Interviewer: What is the target, and where does the binder sit?

Designer: The target is outer membrane protein assembly factor BamC from Kangiella koreensis. The binder, a 124-residue nanobody, is modelled against a largely helical patch bordered by loops and strands. The structures and effects on binding are all a prediction model's informed guesses, not measurements.

Interviewer: Here is the target sequence: CSWFSAKDGTEDIDDRYMKSQQDLELQVPPNVKQIEVQDRYRVPEGVIITNRNAKGKALSLDPPQLLLVGGDGVREDSEQSHPTVWVRHQDTPFMNYVSRFMMQKNIPVISSTEKQISSDWISDEDEDIFSQYIGSYNLDGQRHKVTLEIIGQNANEVAVQARNTQSQRLVDDKWVTMNTSKTVASQFLNAFLGFYDTERTKEARERILEEGTINVSLGTNSQGQIALIAERDLIAIWEHLPSVLEDLNLSVSDRDQSAGIYYFNVKEPETGFWAWLWGNDETNAKVDMEPGDYQIHLAATTYGVSMTFKDEEGNLLDSNLVTKIYPEFAASFKSRGK

And the starting nanobody, numbered sequentially rather than by an antibody scheme: QVQLVESGGGLVQAGGSLRLSCAASGFTFSVIIMAWFRRAPGKEREFVAAISWSGRTTFYTDSVKGRFTISRDHAKNTVSLQMNSLRPEDTAVYYCAADTYGYYFDTPSRYDYWGQGTRVTVSA

Here is the predicted structure of the unmutated complex.
Amino acid sequence: CSWFSAKDGTEDIDDRYMKSQQDLELQVPPNVKQIEVQDRYRVPEGVIITNRNAKGKALSLDPPQLLLVGGDGVREDSEQSHPTVWVRHQDTPFMNYVSRFMMQKNIPVISSTEKQISSDWISDEDEDIFSQYIGSYNLDGQRHKVTLEIIGQNANEVAVQARNTQSQRLVDDKWVTMNTSKTVASQFLNAFLGFYDTERTKEARERILEEGTINVSLGTNSQGQIALIAERDLIAIWEHLPSVLEDLNLSVSDRDQSAGIYYFNVKEPETGFWAWLWGNDETNAKVDMEPGDYQIHLAATTYGVSMTFKDEEGNLLDSNLVTKIYPEFAASFKSRGK
Amino acid sequence: QVQLVESGGGLVQAGGSLRLSCAASGFTFSVIIMAWFRRAPGKEREFVAAISWSGRTTFYTDSVKGRFTISRDHAKNTVSLQMNSLRPEDTAVYYCAADTYGYYFDTPSRYDYWGQGTRVTVSA
Repeated sequence: CSWFSAKDGTEDIDDRYMKSQQDLELQVPPNVKQIEVQDRYRVPEGVIITNRNAKGKALSLDPPQLLLVGGDGVREDSEQSHPTVWVRHQDTPFMNYVSRFMMQKNIPVISSTEKQISSDWISDEDEDIFSQYIGSYNLDGQRHKVTLEIIGQNANEVAVQARNTQSQRLVDDKWVTMNTSKTVASQFLNAFLGFYDTERTKEARERILEEGTINVSLGTNSQGQIALIAERDLIAIWEHLPSVLEDLNLSVSDRDQSAGIYYFNVKEPETGFWAWLWGNDETNAKVDMEPGDYQIHLAATTYGVSMTFKDEEGNLLDSNLVTKIYPEFAASFKSRGK
Repeated sequence: QVQLVESGGGLVQAGGSLRLSCAASGFTFSVIIMAWFRRAPGKEREFVAAISWSGRTTFYTDSVKGRFTISRDHAKNTVSLQMNSLRPEDTAVYYCAADTYGYYFDTPSRYDYWGQGTRVTVSA
């Protein structure tokens, strides 16, 4: 996007920007957002890989997936003549996100209503997201107008459709009309959905850090195995779990966010006269578990997040043990929400 | 330090035109969004128009669409609001605002920098 490359032409642009701050990390918020936005608001990976187009269709099989906000909640509507998805959505007016997307990506707008925003021309000379995706199809020298529109809504979902309304290509310094494209529309829709997911994730994270009682109950995961069930989203539980473990004098030894796994250790209890004398028994685990290494597997469910406990080798813990440790975990989670 | 200075306000008859200008100084990096807000007597501040840092993305509140045009001159670090076909309900103090981080262009609390305001009065 432009502000990423607001320094086009200057190889040391980052330095100039950095003079104040070397934080290329660029402060996400911004724009964040964008940043990652940028190189990361890449839609599907397939778009990034330059050599794949040489291998035919098999290489473009990675779909630009339609991203979910905070979990599941996006489904394609293949009955429509233009790319359309249903997005799970709550109270905030949905078009606010479309407007924010257009503003963040510096997309020129020629009309805006409560249900529709239409762009002016977007071309490959812009450092906007549109040219990034079009380039993978060698559409250099093209410009397009696109529209995002709400075409349906019910209590919990909004249908968003993208249309490529006009397209032109540059021939001998003149713009010549060409056929519009569902591919361009789909790429634009996917770019918006990536932005939407990022924003919803940020909103969820802020909510997690500021409020909300975390209620945990005993139940089963999607495979029918005993688990603790938290009535919050996966990100909330992931971010709070280290503090919960620390409350219980359990040590996080490792974690794998892509797999949703925390590894923790239960230390040998310190007992006897000398432990009593020096107060070392106050750091003993606050749950009745054998010393050793354990795992907690997190997975999103329709009821929230399941936390499945396993031993070092990945075997399920006995249901009696999980039931016995549950009250301490539940209490610690509840104190986090205030 | 960062300053936003508005100019161009005044008294005008209904149907007339005014051009407001806002000069921005003291910024050491790009201002992401500039906007105009207005506050009529007895009312809260409301969004009028916003423009992206490149000048290519603009949004307007419904009541001014087609009559007002926001524009931006990067070389002079100014933003302007051309107001045509003015109506008595456009009477207000107009404020220039700038945001270096966000894109919540219609939300006053998201703007870190504000001008002092310039009064526009549209007589019947």

In the binder's CDR3, F105 rests against target S99 and M103. Is F105Y expected to enhance or reduce affinity?

Designer: It is expected to do neither, so the starting design remains the current lead. The pose shifts, and tyrosine keeps both contacts, reaches target R100 and hydrogen-bonds to S99. That bond may only repay the cost of taking the hydroxyl out of water.

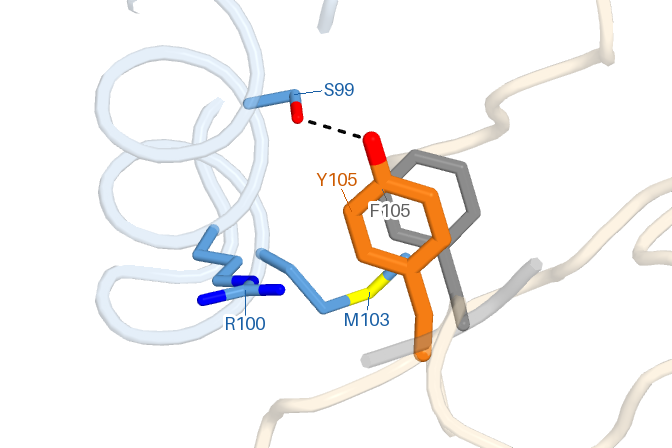
F105Y is shown with the old side chain in gray, the new one in orange, and target S99, R100 and M103 in blue. Throughout, dashed lines are the polar contacts of just the one model drawn; the text follows the consensus of the predictions, so the two can differ.

Interviewer: Binder T100, also in CDR3, has no consistent target contact. What is your verdict on T100K: a help, a hindrance, or neither?

Designer: Neither, by prediction, so threonine stays. Lysine only grazes target L24 and finds no acidic partner on the target, which may be why its charge adds nothing.

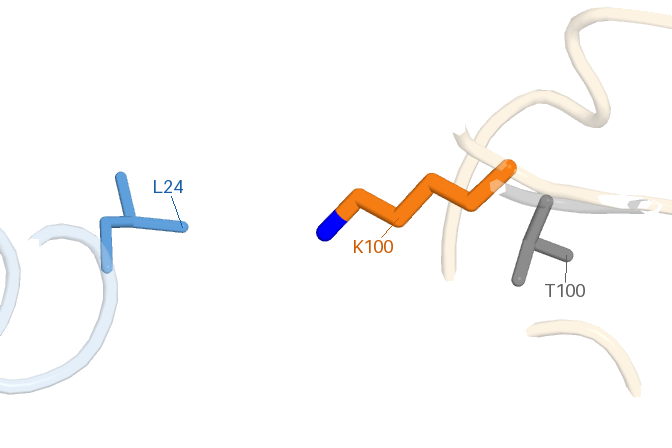
T100K is shown with target L24.

Interviewer: W53, in the binder's CDR2, also lacks a steady partner. Is the W53Y mutant expected to keep, gain or lose binding?

Designer: It is predicted to keep it, and the current lead stands. Tyrosine brushes target N106. Binder R56 gains a salt bridge to target D128 but loses a hydrogen bond to the backbone of target W121, so the changes may cancel.

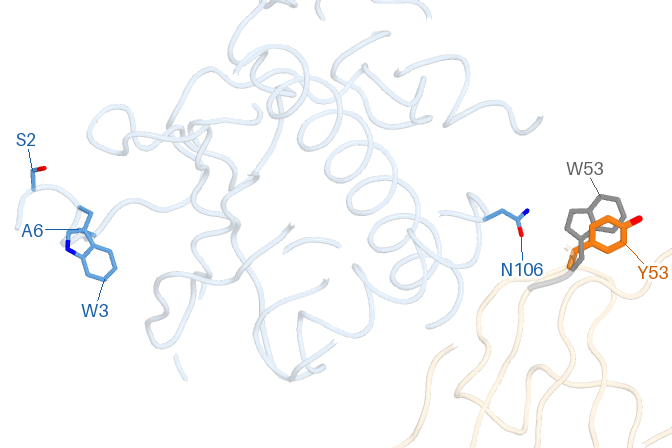
W53Y is shown with target S2, W3, A6 and N106.

Interviewer: Back to binder T100, with no lasting hold on the target. Would T100S be expected to bind less well than the current lead?

Designer: No, better binding is predicted, and T100S is carried forward. Serine makes no steady contact either, but the pose shifts and binder Y104 settles against target E199. Removing threonine's methyl group might let CDR3 sit differently.

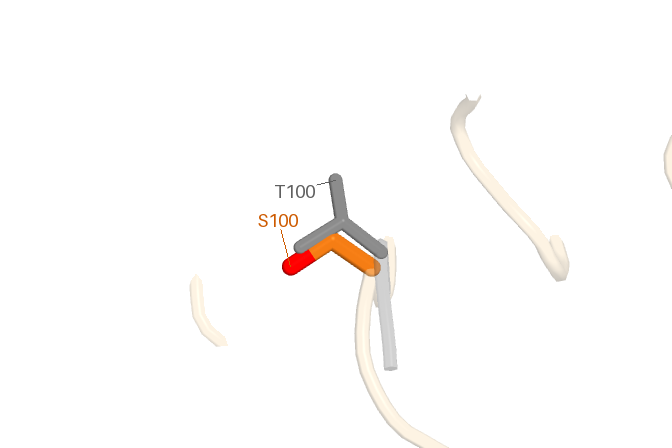
T100S is shown with the old binder laid onto the new pose.

Interviewer: Binder V31, in CDR1, has no regular target partner. Is V31A expected to raise or lower affinity?

Designer: It is expected to lower it, so valine stays. Alanine has no partner either. Elsewhere, the salt bridge between binder R110 and target E206 disappears, which could contribute, though nothing at the substituted position explains it.

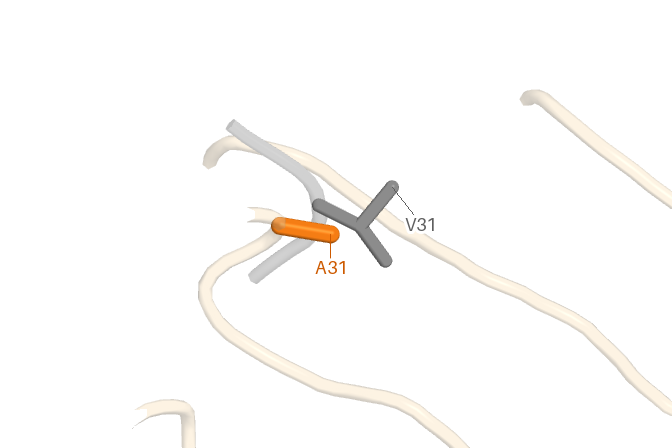
V31A is shown with no target residue close enough to draw.

Interviewer: In CDR3, binder Y103 lies against target R100, M103, Q104, F195 and E199, and hydrogen-bonds to E199 and K202. Does Y103L help, hinder, or neither?

Designer: It is predicted to hinder binding severely and is dropped. The mutant cannot be placed reliably, so its contacts are unknown. Leucine presumably cannot replace both a broad ring spanning several helical residues and a hydroxyl suited to charged neighbours.

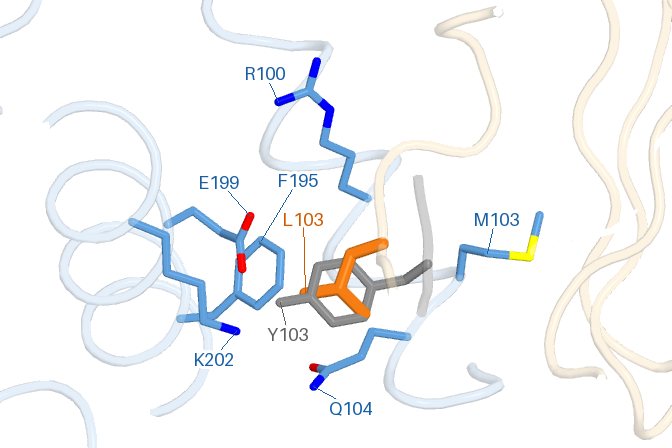
Y103L is shown with target R100, M103, Q104, F195, E199 and K202.

Interviewer: Take binder V31 again, still without a steady contact. Is V31N expected to keep, gain or lose binding?

Designer: A slight gain is predicted, and V31N joins T100S in the current lead. Asparagine forms no consistent contact, so the interface offers no explanation. A polar side chain may simply suit this spot better than valine or alanine.

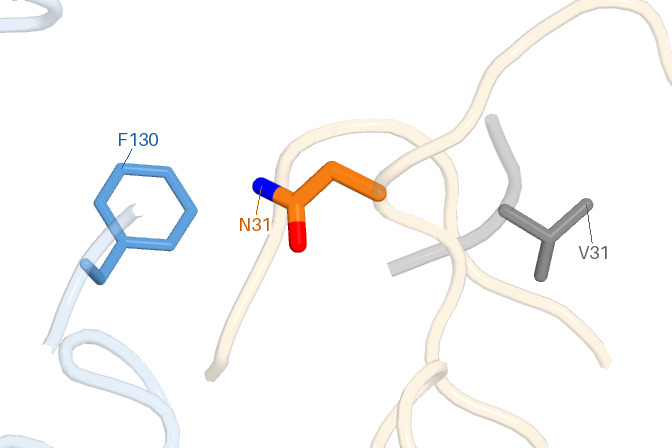
V31N is shown with target F130, the old binder laid onto the new pose.

Interviewer: Its CDR1 neighbour I32 has no stable target contact either. Is weaker binding predicted for I32F?

Designer: No, comparable binding is expected, so isoleucine stays. Phenylalanine finds no steady partner. Binder W53 picks up target V32 and Q104 while binder I33 loses target M103, among other changes that perhaps balance out.

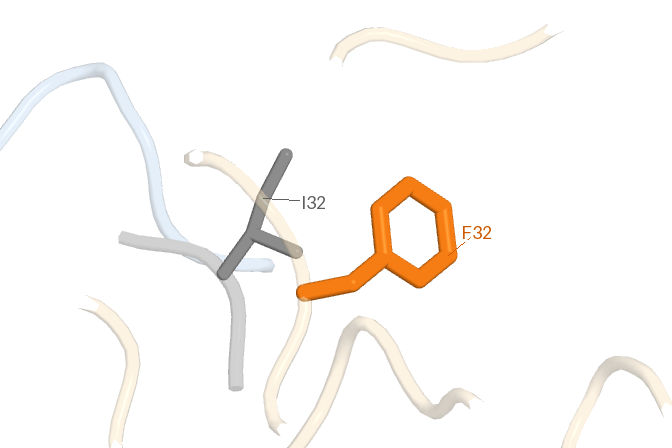
I32F is shown with no target residue close enough to draw.

Interviewer: Binder F105 now touches target S99, R100 and M103. On this background, is F105Y expected to enhance or reduce affinity?

Designer: Again neither is expected, and phenylalanine stays. Tyrosine keeps those contacts and adds the hydrogen bond to target S99. Both backgrounds suggest that the shared ring is sufficient here.

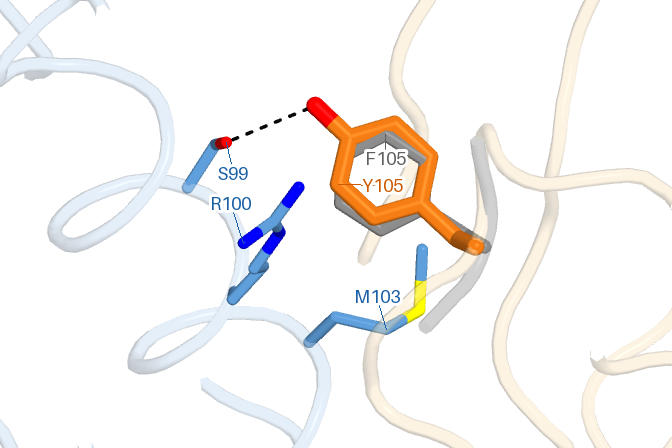
F105Y is shown with target S99, R100 and M103, the old binder laid onto the new pose.

Interviewer: Binder I32 still lacks a target partner. What is your verdict on I32Y: help, hindrance, or neither?

Designer: A large predicted help, and I32Y enters the current lead. Tyrosine itself makes no steady contact, but the pose shifts. Binder W53 meets target Q104, and binder R56 hydrogen-bonds to the backbone of target N106, while binder Y103 gives up its bonds to target E199 and K202. Since phenylalanine makes little difference, the hydroxyl seems responsible, perhaps by influencing how the loops sit.

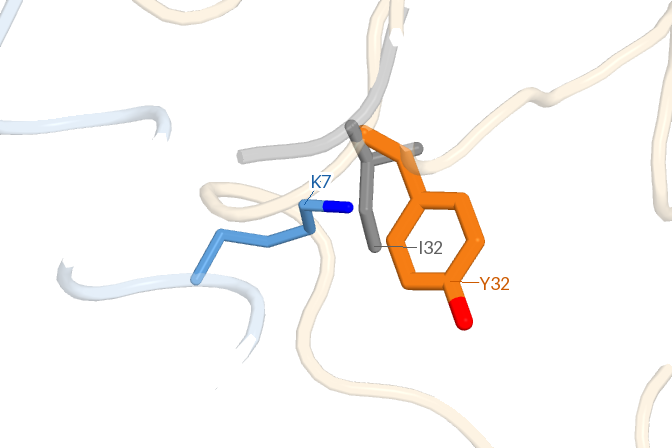
I32Y is shown with target K7, the old binder laid onto the new pose.

Interviewer: In CDR3, binder Y101 now leans on target E199, hydrogen-bonds to E199 and K202, and bonds through its backbone to target Q104. Is Y101K expected to keep, gain or lose binding?

Designer: It is predicted to lose binding, so tyrosine stays. Lysine holds no steady contact, despite the acidic residues in this patch. The pose shifts and binder Y103 takes over the bonds to target E199 and K202, apparently without making up for the lost tyrosine.

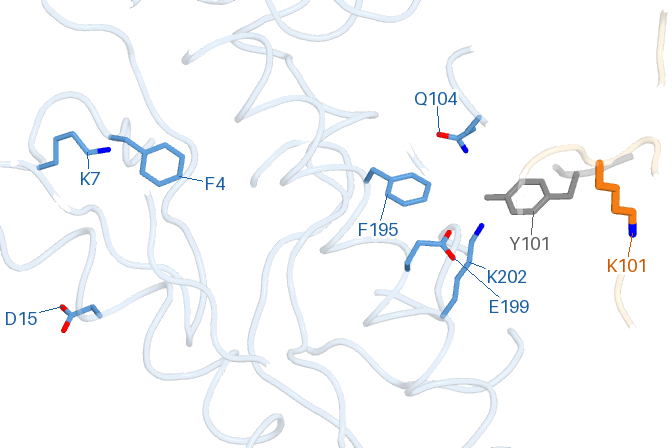
Y101K is shown with target residues including Q104, F195, E199 and K202.

Interviewer: Binder I33, in CDR1, sits against target M103. Would I33V be expected to bind less well than the current lead?

Designer: Yes, weaker binding is predicted, and isoleucine is retained. Valine still reaches target M103, but the pose moves and binder W53 loses target Q104. The shorter side chain may fit the methionine less snugly.

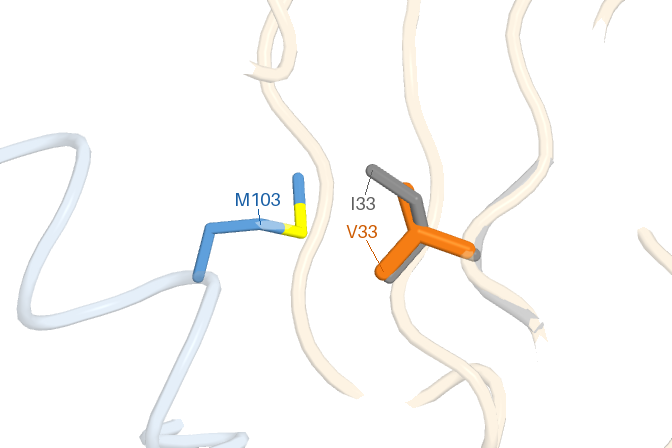
I33V is shown with target M103, the old binder laid onto the new pose.

Interviewer: Binder G102, in CDR3, just skims target R100, M103 and Q104. Is G102N a help, a hindrance, or neither?

Designer: A predicted hindrance, so glycine stays. In a shifted pose, asparagine only brushes target M18, and binder Y101 loses its backbone bond to target Q104. There is probably little room for a side chain so near the helix, or the loop needs glycine's flexibility.

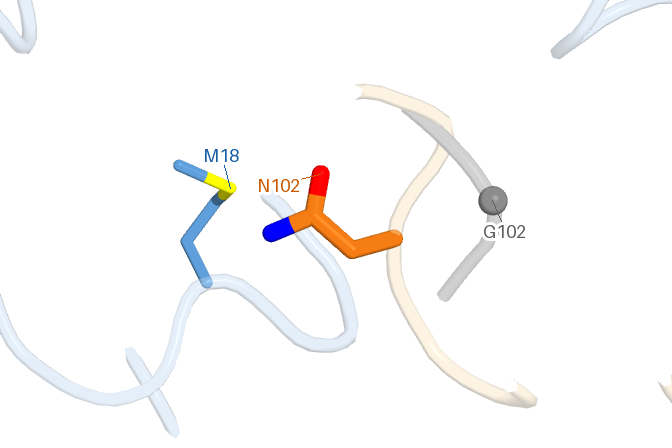
G102N is shown with target M18, the old binder laid onto the new pose.

Interviewer: Binder Y104, also in CDR3, contacts target R100 and E203 and hydrogen-bonds to the latter. Is Y104F expected to enhance or reduce affinity?

Designer: It is expected to reduce it sharply, so tyrosine stays. Phenylalanine touches both residues but cannot make the hydrogen bond, and binder R56 also loses its salt bridge to target D126. The bond between hydroxyl and glutamate plausibly helps anchor the binder.

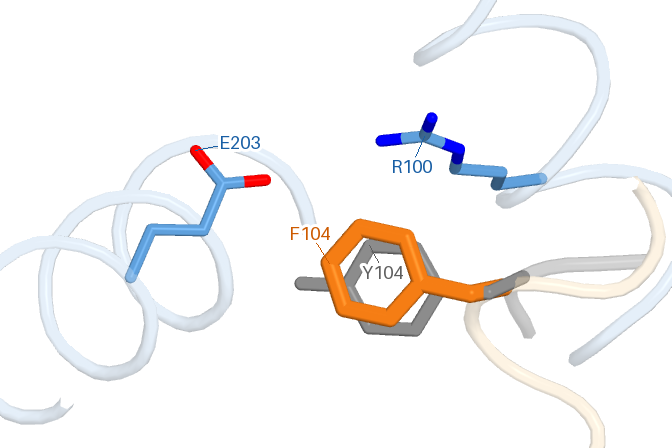
Y104F is shown with target R100 and E203.

Interviewer: Which design comes out best overall?

Designer: V31N+I32Y+T100S, which is predicted to bind far better than the start. Its sequence is: QVQLVESGGGLVQAGGSLRLSCAASGFTFSNYIMAWFRRAPGKEREFVAAISWSGRTTFYTDSVKGRFTISRDHAKNTVSLQMNSLRPEDTAVYYCAADSYGYYFDTPSRYDYWGQGTRVTVSA

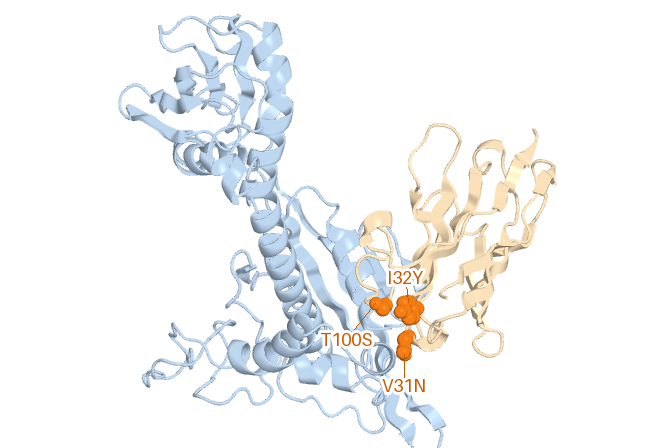
The whole final complex is shown with the target in pale blue, the binder in pale orange, and the V31N+I32Y+T100S side chains as orange spheres.

Interviewer: So what does this target want from a binder?

Designer: The predictions favor an aromatic CDR3 against the helices: tyrosines at binder 101, 103 and 104, facing target R100, E199, K202 and E203, with glycine at binder 102 and either phenylalanine or tyrosine at 105. Binder I33 covers target M103.

The confidently modelled final interface also has binder F59 against target M102, M103, V109 and I117, and binder S52 and S54 hydrogen-bonding to target N106. Binder R56, D106 and R110 form salt bridges with target D126, R100 and E206, respectively. No substitution tests those positions.

Away from direct contact, the predictions favor binder Y32, S100 and, slightly, N31, probably through indirect effects. They disfavor leucine at binder 103 and phenylalanine at 104 most strongly, followed by lysine at 101, asparagine at 102, valine at 33 and alanine at 31.